An aspartate on one of the target's helices sat against four consecutive residues of the starting antibody's CDR-H2 loop, one of them another aspartate. The target was an AbiEii/AbiGii toxin family nucleotidyl transferase from Myxococcota, and the binder was an antibody Fv.

Target sequence: MLDSTPTSGATPRSRSASRPPGRWRRWCGRWRTPMDLPSDLIDLLAEFADEKVEYLLVGGLALALHGLPRFTKDADLWIRDEPENLGRATRALEAFGAPRTTVESLRSAAGLDVVWMGNPPARIDMMKAIPGGDFAQAWATREVVDVGEVAVCLVGRRELIRLKRASGRPQDLIDADRLERSSAD

Starting design: VH: EVQLVESGGGVVQPGGSLRLSCVASGFTFELHRMNWVRQAPGKGLEWVAFVTKDLGLQYYAESVRGRFTISRDDSKNTVFLQMDSLRPEDTAIYYCAKDNNRSEYRREGQPRFHWGQGTLVTVSS VL: QSALTQPASVSGSPGQSITISCTGTSSDDGSLRKLSWYRQHPGEAPKAIIFDGNRRPSGISNRFSGSKFGNTASLTISGLQAEDEADYYCAAGSADQPGLFGGGTKVTVL

A model of the two together, with the target as the first chain:
Amino acid sequence: MLDSTPTSGATPRSRSASRPPGRWRRWCGRWRTPMDLPSDLIDLLAEFADEKVEYLLVGGLALALHGLPRFTKDADLWIRDEPENLGRATRALEAFGAPRTTVESLRSAAGLDVVWMGNPPARIDMMKAIPGGDFAQAWATREVVDVGEVAVCLVGRRELIRLKRASGRPQDLIDADRLERSSAD
Amino acid sequence: EVQLVESGGGVVQPGGSLRLSCVASGFTFELHRMNWVRQAPGKGLEWVAFVTKDLGLQYYAESVRGRFTISRDDSKNTVFLQMDSLRPEDTAIYYCAKDNNRSEYRREGQPRFHWGQGTLVTVSS
Amino acid sequence: QSALTQPASVSGSPGQSITISCTGTSSDDGSLRKLSWYRQHPGEAPKAIIFDGNRRPSGISNRFSGSKFGNTASLTISGLQAEDEADYYCAAGSADQPGLFGGGTKVTVL
């Protein structure tokens, strides 16, 4: 049947080191995260995959997927700031059913603007730029993680550390240190 | 079998309020977005509102924004439409509609919307 | 501001083929790619007859087919029968757009 798998252009690989608890492997032979991603987020990322949107999951959920448990329902998506990719992203948002104002805001957003949707306590934030970030560099070292039936484009561990340190916010520096220490093994 | 049963329709004067309910069965309710669609007498279908799943996003047609509120209670498999400041042009049959998830759409070959039977709302003086 | 325009009515004789058009407003990316068609007999709820542009739900006759060309999707009913007399609506894939449903087309069998 028609397959909506790879949108990233790179060969997907499973990241076994981020989620190695034995009970997960023994349960069904499939990877499961200790924190399931929100169902609406999975639907949006499936639309992104269908439209071949280049994006990276960053922020708190990215930390969780790299093995630093965080309680969060917020998602942070870094979208490649290029006209063709933004066209794909807006089509995906429309197919998802995002508000027209959200779609228009993403098209017009500039600099470090954050475009968001959702009601507290859950949000999806979308941005075209991250302080100190270079999308092409981060894209080249991305990890592809299977969550359910969607291959999620995840910012790589070292790039996430670099971005957190470039941010300079106290919590981000703590996160960067934790990520670096956990990678020793 | 998917079943959607709407209730709460009736006759109300302009400016009044009604609350519609739609009780669902035969599917995993919390994994589906839910819609209200209305049809005025002799007219076509008009989408009214929908609510997403865990994000809880609520969307409204411009004609009802600020007057209607969609909500859901996943523990009761029920979606609601609170209708305030009702106008004669709100007179319609109101249908509840299940929005199929991607697995049902792609793998099982099922249509995107499954419709209830509808409940009639009449706004007249 | 419906984004989907349908003719108000279409008619045909038994055994003929008829086509109902549904024209969108976007010309750039084929916004009609996941379009659905719903049939509504008098006094009944709408029922899907085409989804994902050209797929038929189980139980829908192969006399119904969907297609698109450019900015226009079409529903074709071949071998027209009396029970095809109904209202037909096209619908876009997004729930929050003002033109989610077309205005409807009344099909009359002569």

All structures and binding changes here were predicted computationally, not observed. Binder residues are marked HC (heavy chain) or LC (light chain), and unmarked residues belong to the target. Numbering runs sequentially along each chain.

## HC E30S and HC R102P

HC E30 had no stable target contact, while HC R102 touched A46 and formed salt bridges with E47 and D50. The variant probably bound more strongly, by prediction, and became the current lead.

HC S30 made no stable contact either, but HC P102 rested against D43, A46 and E47. A compact ring may have suited this helix surface, though neither change was tested alone.

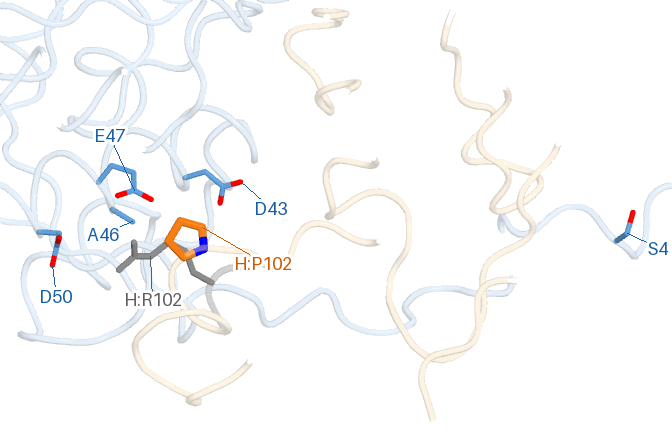
HC R102P, with the old side chain in gray, the new one in orange, and target residues including D43, A46, E47 and D50 in blue. Throughout, dashed lines are the polar contacts of just the one model drawn; the discussion ignores those that don't recur across predictions.

## HC D54N and HC R106S

HC D54 touched P38 and hydrogen-bonded to the backbone of S39 and D40; HC R106 formed salt bridges with E47 and D50. Together, the changes were predicted to reduce affinity sharply.

The variant could not be placed reliably on the target. Losing the acid may have weakened the backbone bonds, and serine could not replace the salt bridges.

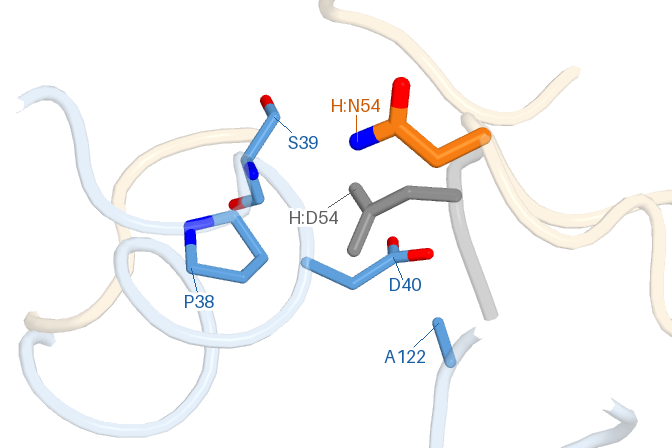
HC D54N overlaid on the earlier design's pose, beside target P38, S39, D40 and A122.

## HC S103I and LC D96E

HC S103 lay against E149, and LC D96 formed a salt bridge with R100. In the model, this variant performed on par with the current lead and was not kept.

HC I103 added contact with V150. LC E96 touched P99 and R100, trading the salt bridge for a hydrogen bond to the R100 backbone. Gains and losses may have cancelled.

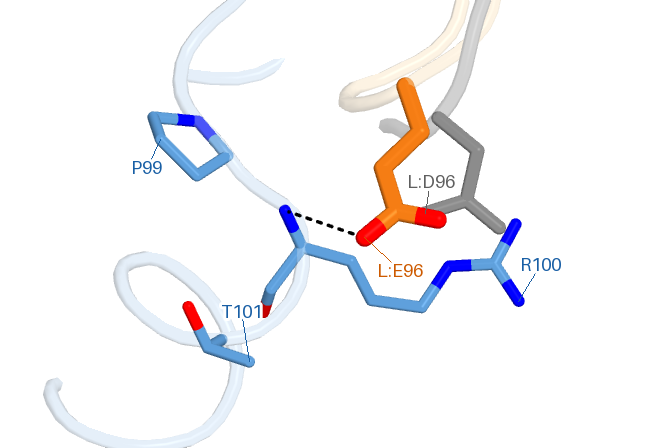
LC D96E beside target P99, R100 and T101.

## HC D54H and HC L55K

HC D54 held the backbone of S39 and D40, while HC L55 nestled among D40, F96, G118, A122, R123 and I124. The variant was expected to bind far less strongly.

No dependable binding arrangement emerged. Lysine probably fitted poorly in a partly hydrophobic pocket beside R123, but the simultaneous loss of the acid could also explain the result.

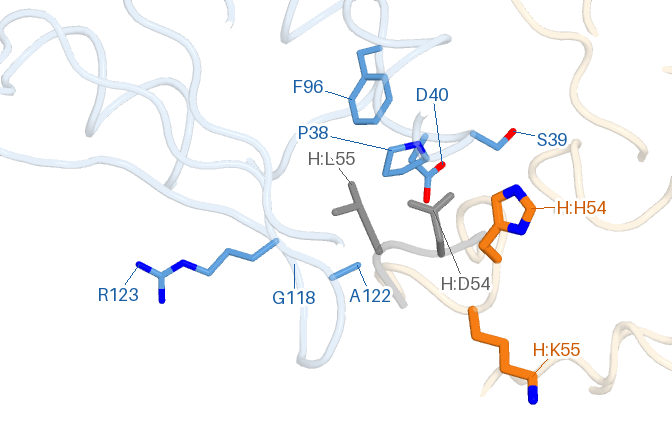
HC L55K and HC D54H overlaid on the earlier design's pose, near target S39, D40, F96, A122 and R123.

## HC K53H

HC K53 hydrogen-bonded to S39, lay along D40 and formed a salt bridge with D43. Histidine was a strongly affinity-reducing change in the prediction.

The complex was too uncertain to assign new contacts. Shorter and mostly uncharged, histidine probably could not reproduce lysine's reach and charge pairing.

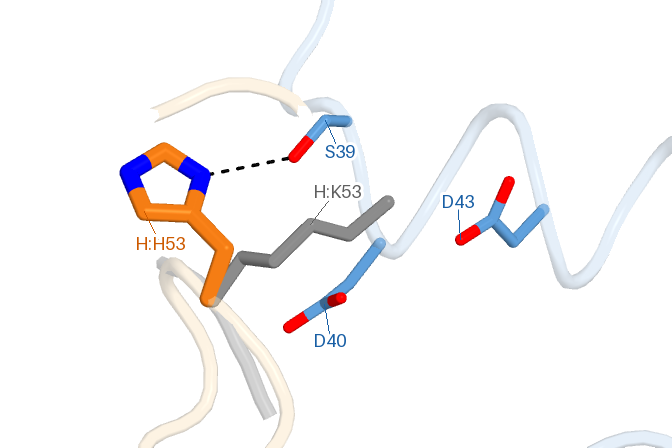
HC K53H beside target S39, D40 and D43.

## HC R33L

HC R33 donated a hydrogen bond to the backbone of F96. The modelled variant performed far worse than the current lead.

Leucine made no lasting contact, and the binder adopted a different pose. Arginine's bond, which a hydrocarbon side chain cannot make, may have helped orient the antibody.

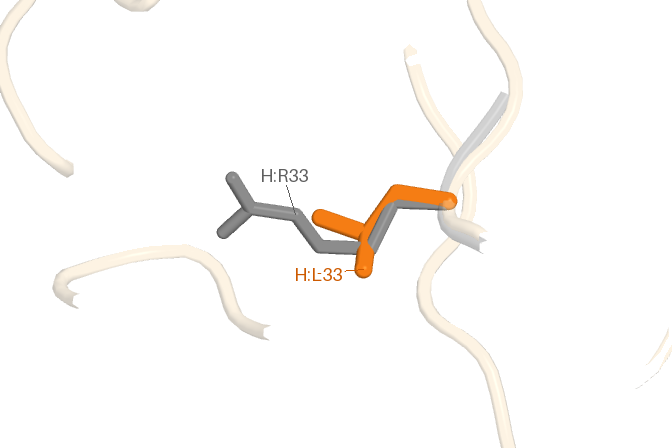
HC R33L, with the old binder overlaid on the new pose and no target residue close enough to draw.

## HC Y59P and HC P102I

HC Y59 lay across G97, A98 and P99, bonding to the G97 backbone; HC P102 touched D43, A46 and E47. The variant was predicted to bind about as strongly, so the current lead stayed.

HC P59 only grazed G97, while HC I102 met A46 and E149. New contacts elsewhere, including HC L57 against P99, may have offset the missing ring.

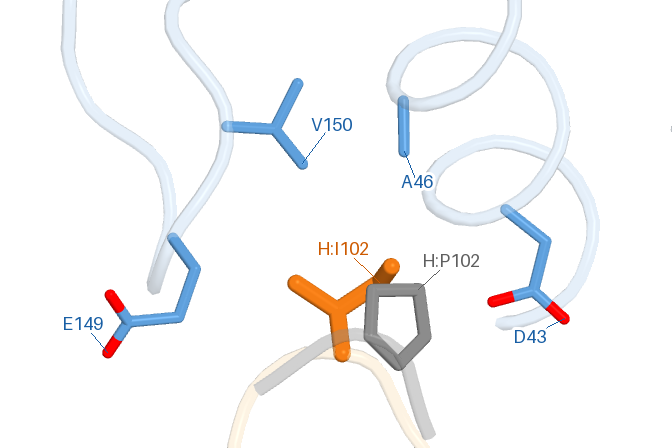
HC P102I near target D43, A46, E149 and V150, with the old binder overlaid on the new pose.

## HC L31F and HC Y59E

HC L31 just brushed S39, and HC Y59 covered G97 through P99. The pair was computed to be affinity-neutral and was not carried forward.

HC F31 remained peripheral, and HC E59 only skimmed G97, P99 and R100. The tyrosine again seemed dispensable, perhaps because HC L57 again picked up P99.

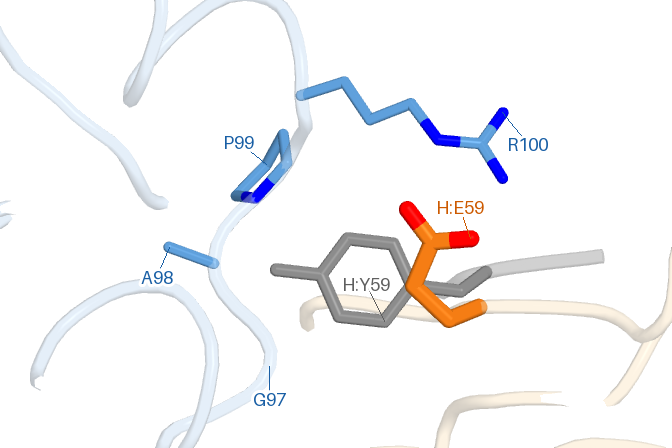
HC Y59E beside target G97, A98, P99 and R100.

## HC D54Y and HC G56T

HC D54 bonded to the backbone of S39 and D40, and the backbone of HC G56 bonded to N119. The variant's predicted performance was far below the current lead's.

It had no trustworthy pose. Tyrosine may have crowded the acid's site, or threonine may have resisted a loop shape that glycine allowed.

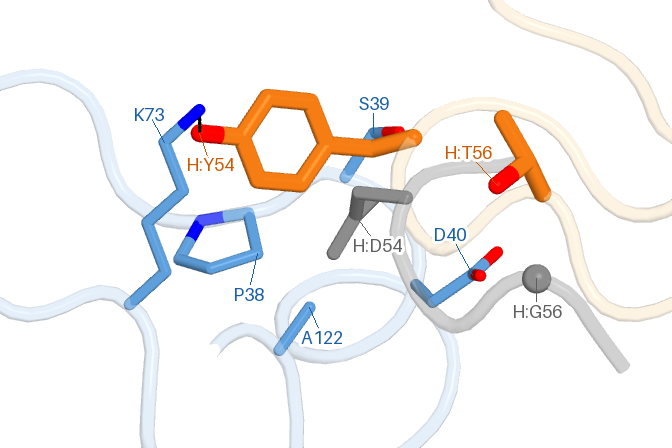
HC D54Y and HC G56T near target P38, S39, D40, K73 and A122.

## HC L31K

HC L31 made only glancing contact with S39. According to the model, the lysine variant probably bound more strongly, and it became the current lead.

Lysine also just brushed S39, but the pose shifted: HC L57 gained P99 and HC Y59 lost its packing against G97. These contacts did not clearly explain the gain, although positive charge may have suited the acidic surface nearby.

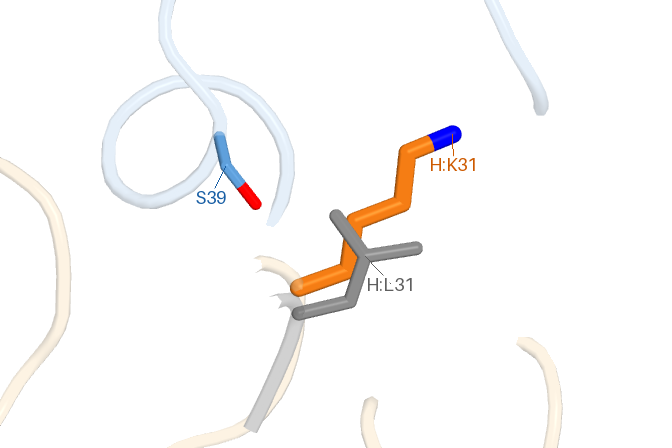
HC L31K beside target S39.

## HC D54E and LC A95V

HC D54 touched P38 and D40 and bonded to the backbone of S39 and D40; LC A95 leaned on R100. The pair was predicted to enhance affinity, and both changes entered the current lead.

HC E54 kept those bonds, added one to the L41 backbone and gained contact with S39 and A122. LC V95 reached V103 as well as R100. The longer acid may have capped the start of the helix better despite the nearby charge of D40, while valine added hydrophobic contact. Either could account for the gain.

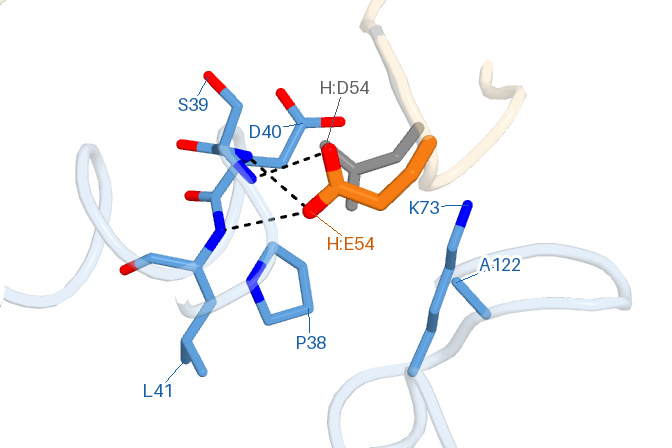
HC D54E among target P38, S39, D40, L41, K73 and A122.

## HC S103L and LC D96E

HC S103 now hydrogen-bonded to E149. LC D96 touched P99, bonded to the backbone of A98 and R100, and paired with the charge of R100. The variant performed worse than the current lead in the prediction.

HC L103 touched E149 without the hydrogen bond, and LC E96 retained only a faint contact with A98. This glutamate had been tolerated earlier alongside HC S103I, so the cost may reflect the different partner change or the extra bonds now available to lose.

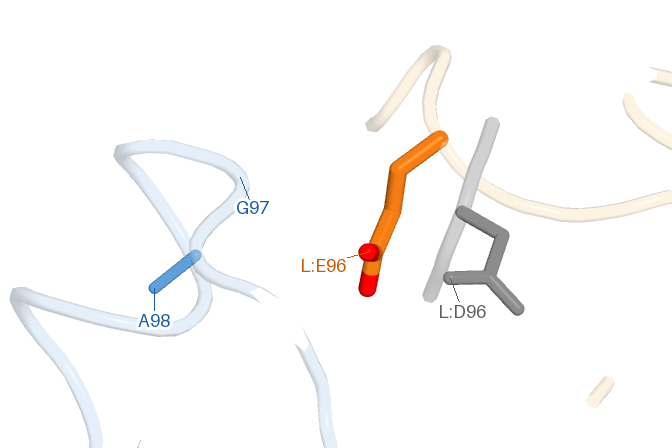
LC D96E near target G97 and A98, with the old binder overlaid on the new pose.

## HC K53Q

HC K53 bonded to S39 and now formed salt bridges with both D40 and D43. The variant was expected to bind much less strongly.

Glutamine hydrogen-bonded to S39 and D43, but both salt bridges vanished and neighbouring HC E54 lost some of its hold on S39 and D40. As with histidine, polarity apparently could not replace positive charge.

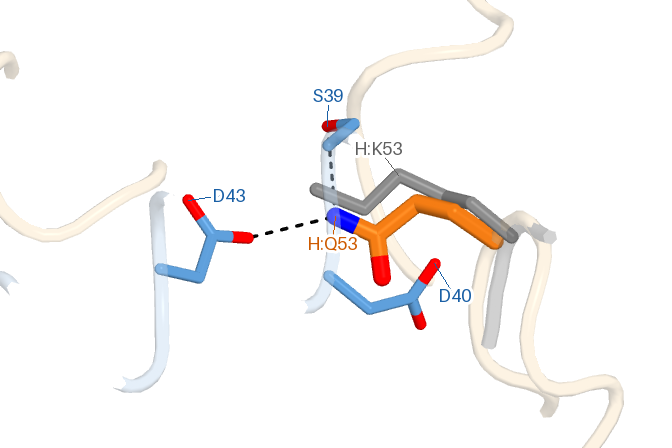
HC K53Q beside target S39, D40 and D43.

## HC R106I

HC R106 formed salt bridges with E47 and D50 and lay against D50. Isoleucine was modelled as an affinity-reducing change.

It still touched D50 but could pair with neither acid, suggesting that this position contributed through charge as well as shape.

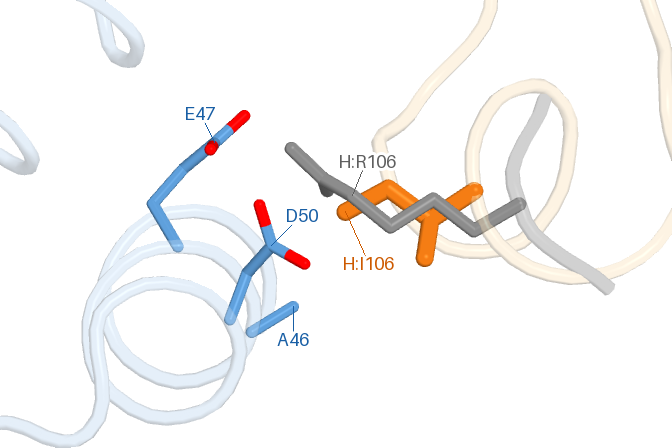
HC R106I beside target A46, E47 and D50.

## HC K53Q and HC F113E

HC K53 paired with D40 and D43, whereas HC F113 had no persistent target contact. The variant was predicted to perform worse than the current lead.

HC Q53 again made hydrogen bonds without salt bridges, and HC E113 formed no stable contact. The pose shifted, and HC T52 gained a bond to D40, which may explain why the penalty was smaller than for HC K53Q alone.

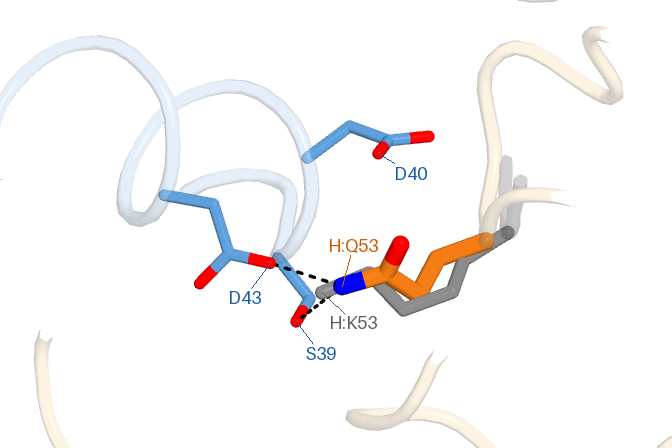
HC K53Q with target S39, D40 and D43.

## LC V95D

LC V95 sat against R100 and V103. By prediction, the aspartate variant bound far less strongly.

LC D95 made no stable contact, and CDR-H3 lost hydrogen bonds to E47 and E149. Despite the positive charge of R100, this spot seemed to prefer a small hydrophobic group such as alanine or valine.

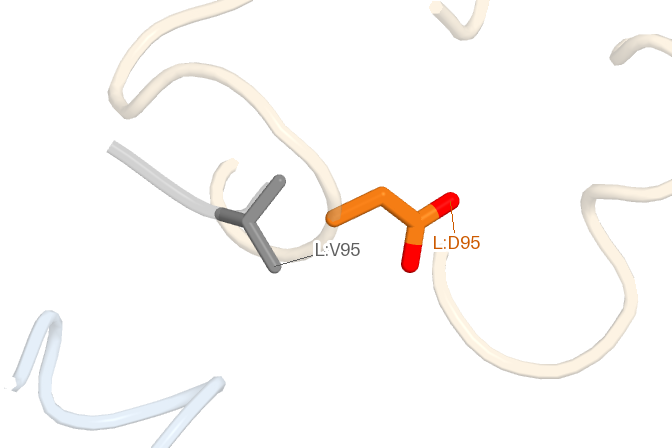
LC V95D, with the old binder overlaid on the new pose and no target residue near enough to show.

## The resulting design

The best design carried HC E30S, HC L31K, HC D54E, HC R102P and LC A95V. It was predicted to perform far better than the starting antibody, with a confidently modelled interface.

Final design: VH: EVQLVESGGGVVQPGGSLRLSCVASGFTFSKHRMNWVRQAPGKGLEWVAFVTKELGLQYYAESVRGRFTISRDDSKNTVFLQMDSLRPEDTAIYYCAKDNNPSEYRREGQPRFHWGQGTLVTVSS VL: QSALTQPASVSGSPGQSITISCTGTSSDDGSLRKLSWYRQHPGEAPKAIIFDGNRRPSGISNRFSGSKFGNTASLTISGLQAEDEADYYCAAGSVDQPGLFGGGTKVTVL

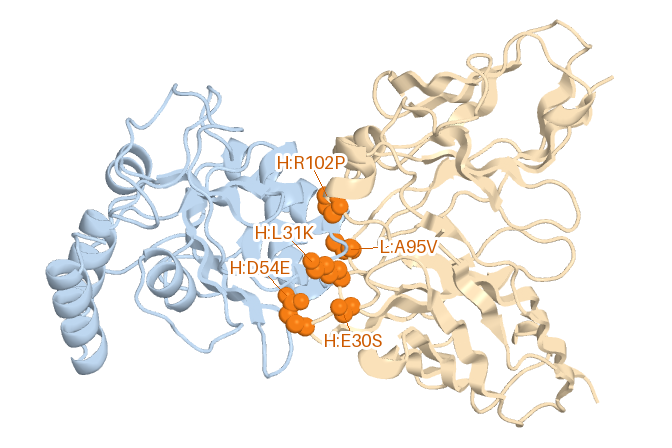
The whole final complex, with the target in pale blue, the binder in pale orange and side chains that differ from the start as orange spheres.

## What this target wants

The predictions favored a closely fitted CDR-H2 around D40: lysine at HC 53 for the target's acids, and an acid at HC 54 for the helix backbone. Leucine at HC 55 and glycine at HC 56 completed that fit, although HC 54 through HC 56 were only changed in double variants.

Elsewhere, they favored arginine at HC 33 for the F96 backbone, arginine at HC 106 facing E47 and D50, and lysine at peripheral HC 31. In CDR-L3, the preferred pairing was a small hydrophobic residue at LC 95 and aspartate at LC 96, both against R100. HC 59 and HC 102 appeared more forgiving.

The changes to avoid, on these predictions, were neutralizing HC 53 or HC 106, removing the hydrogen-bond donor at HC 33, putting a charge like aspartate's at LC 95, and replacing the HC 54 acid with a neutral or aromatic side chain.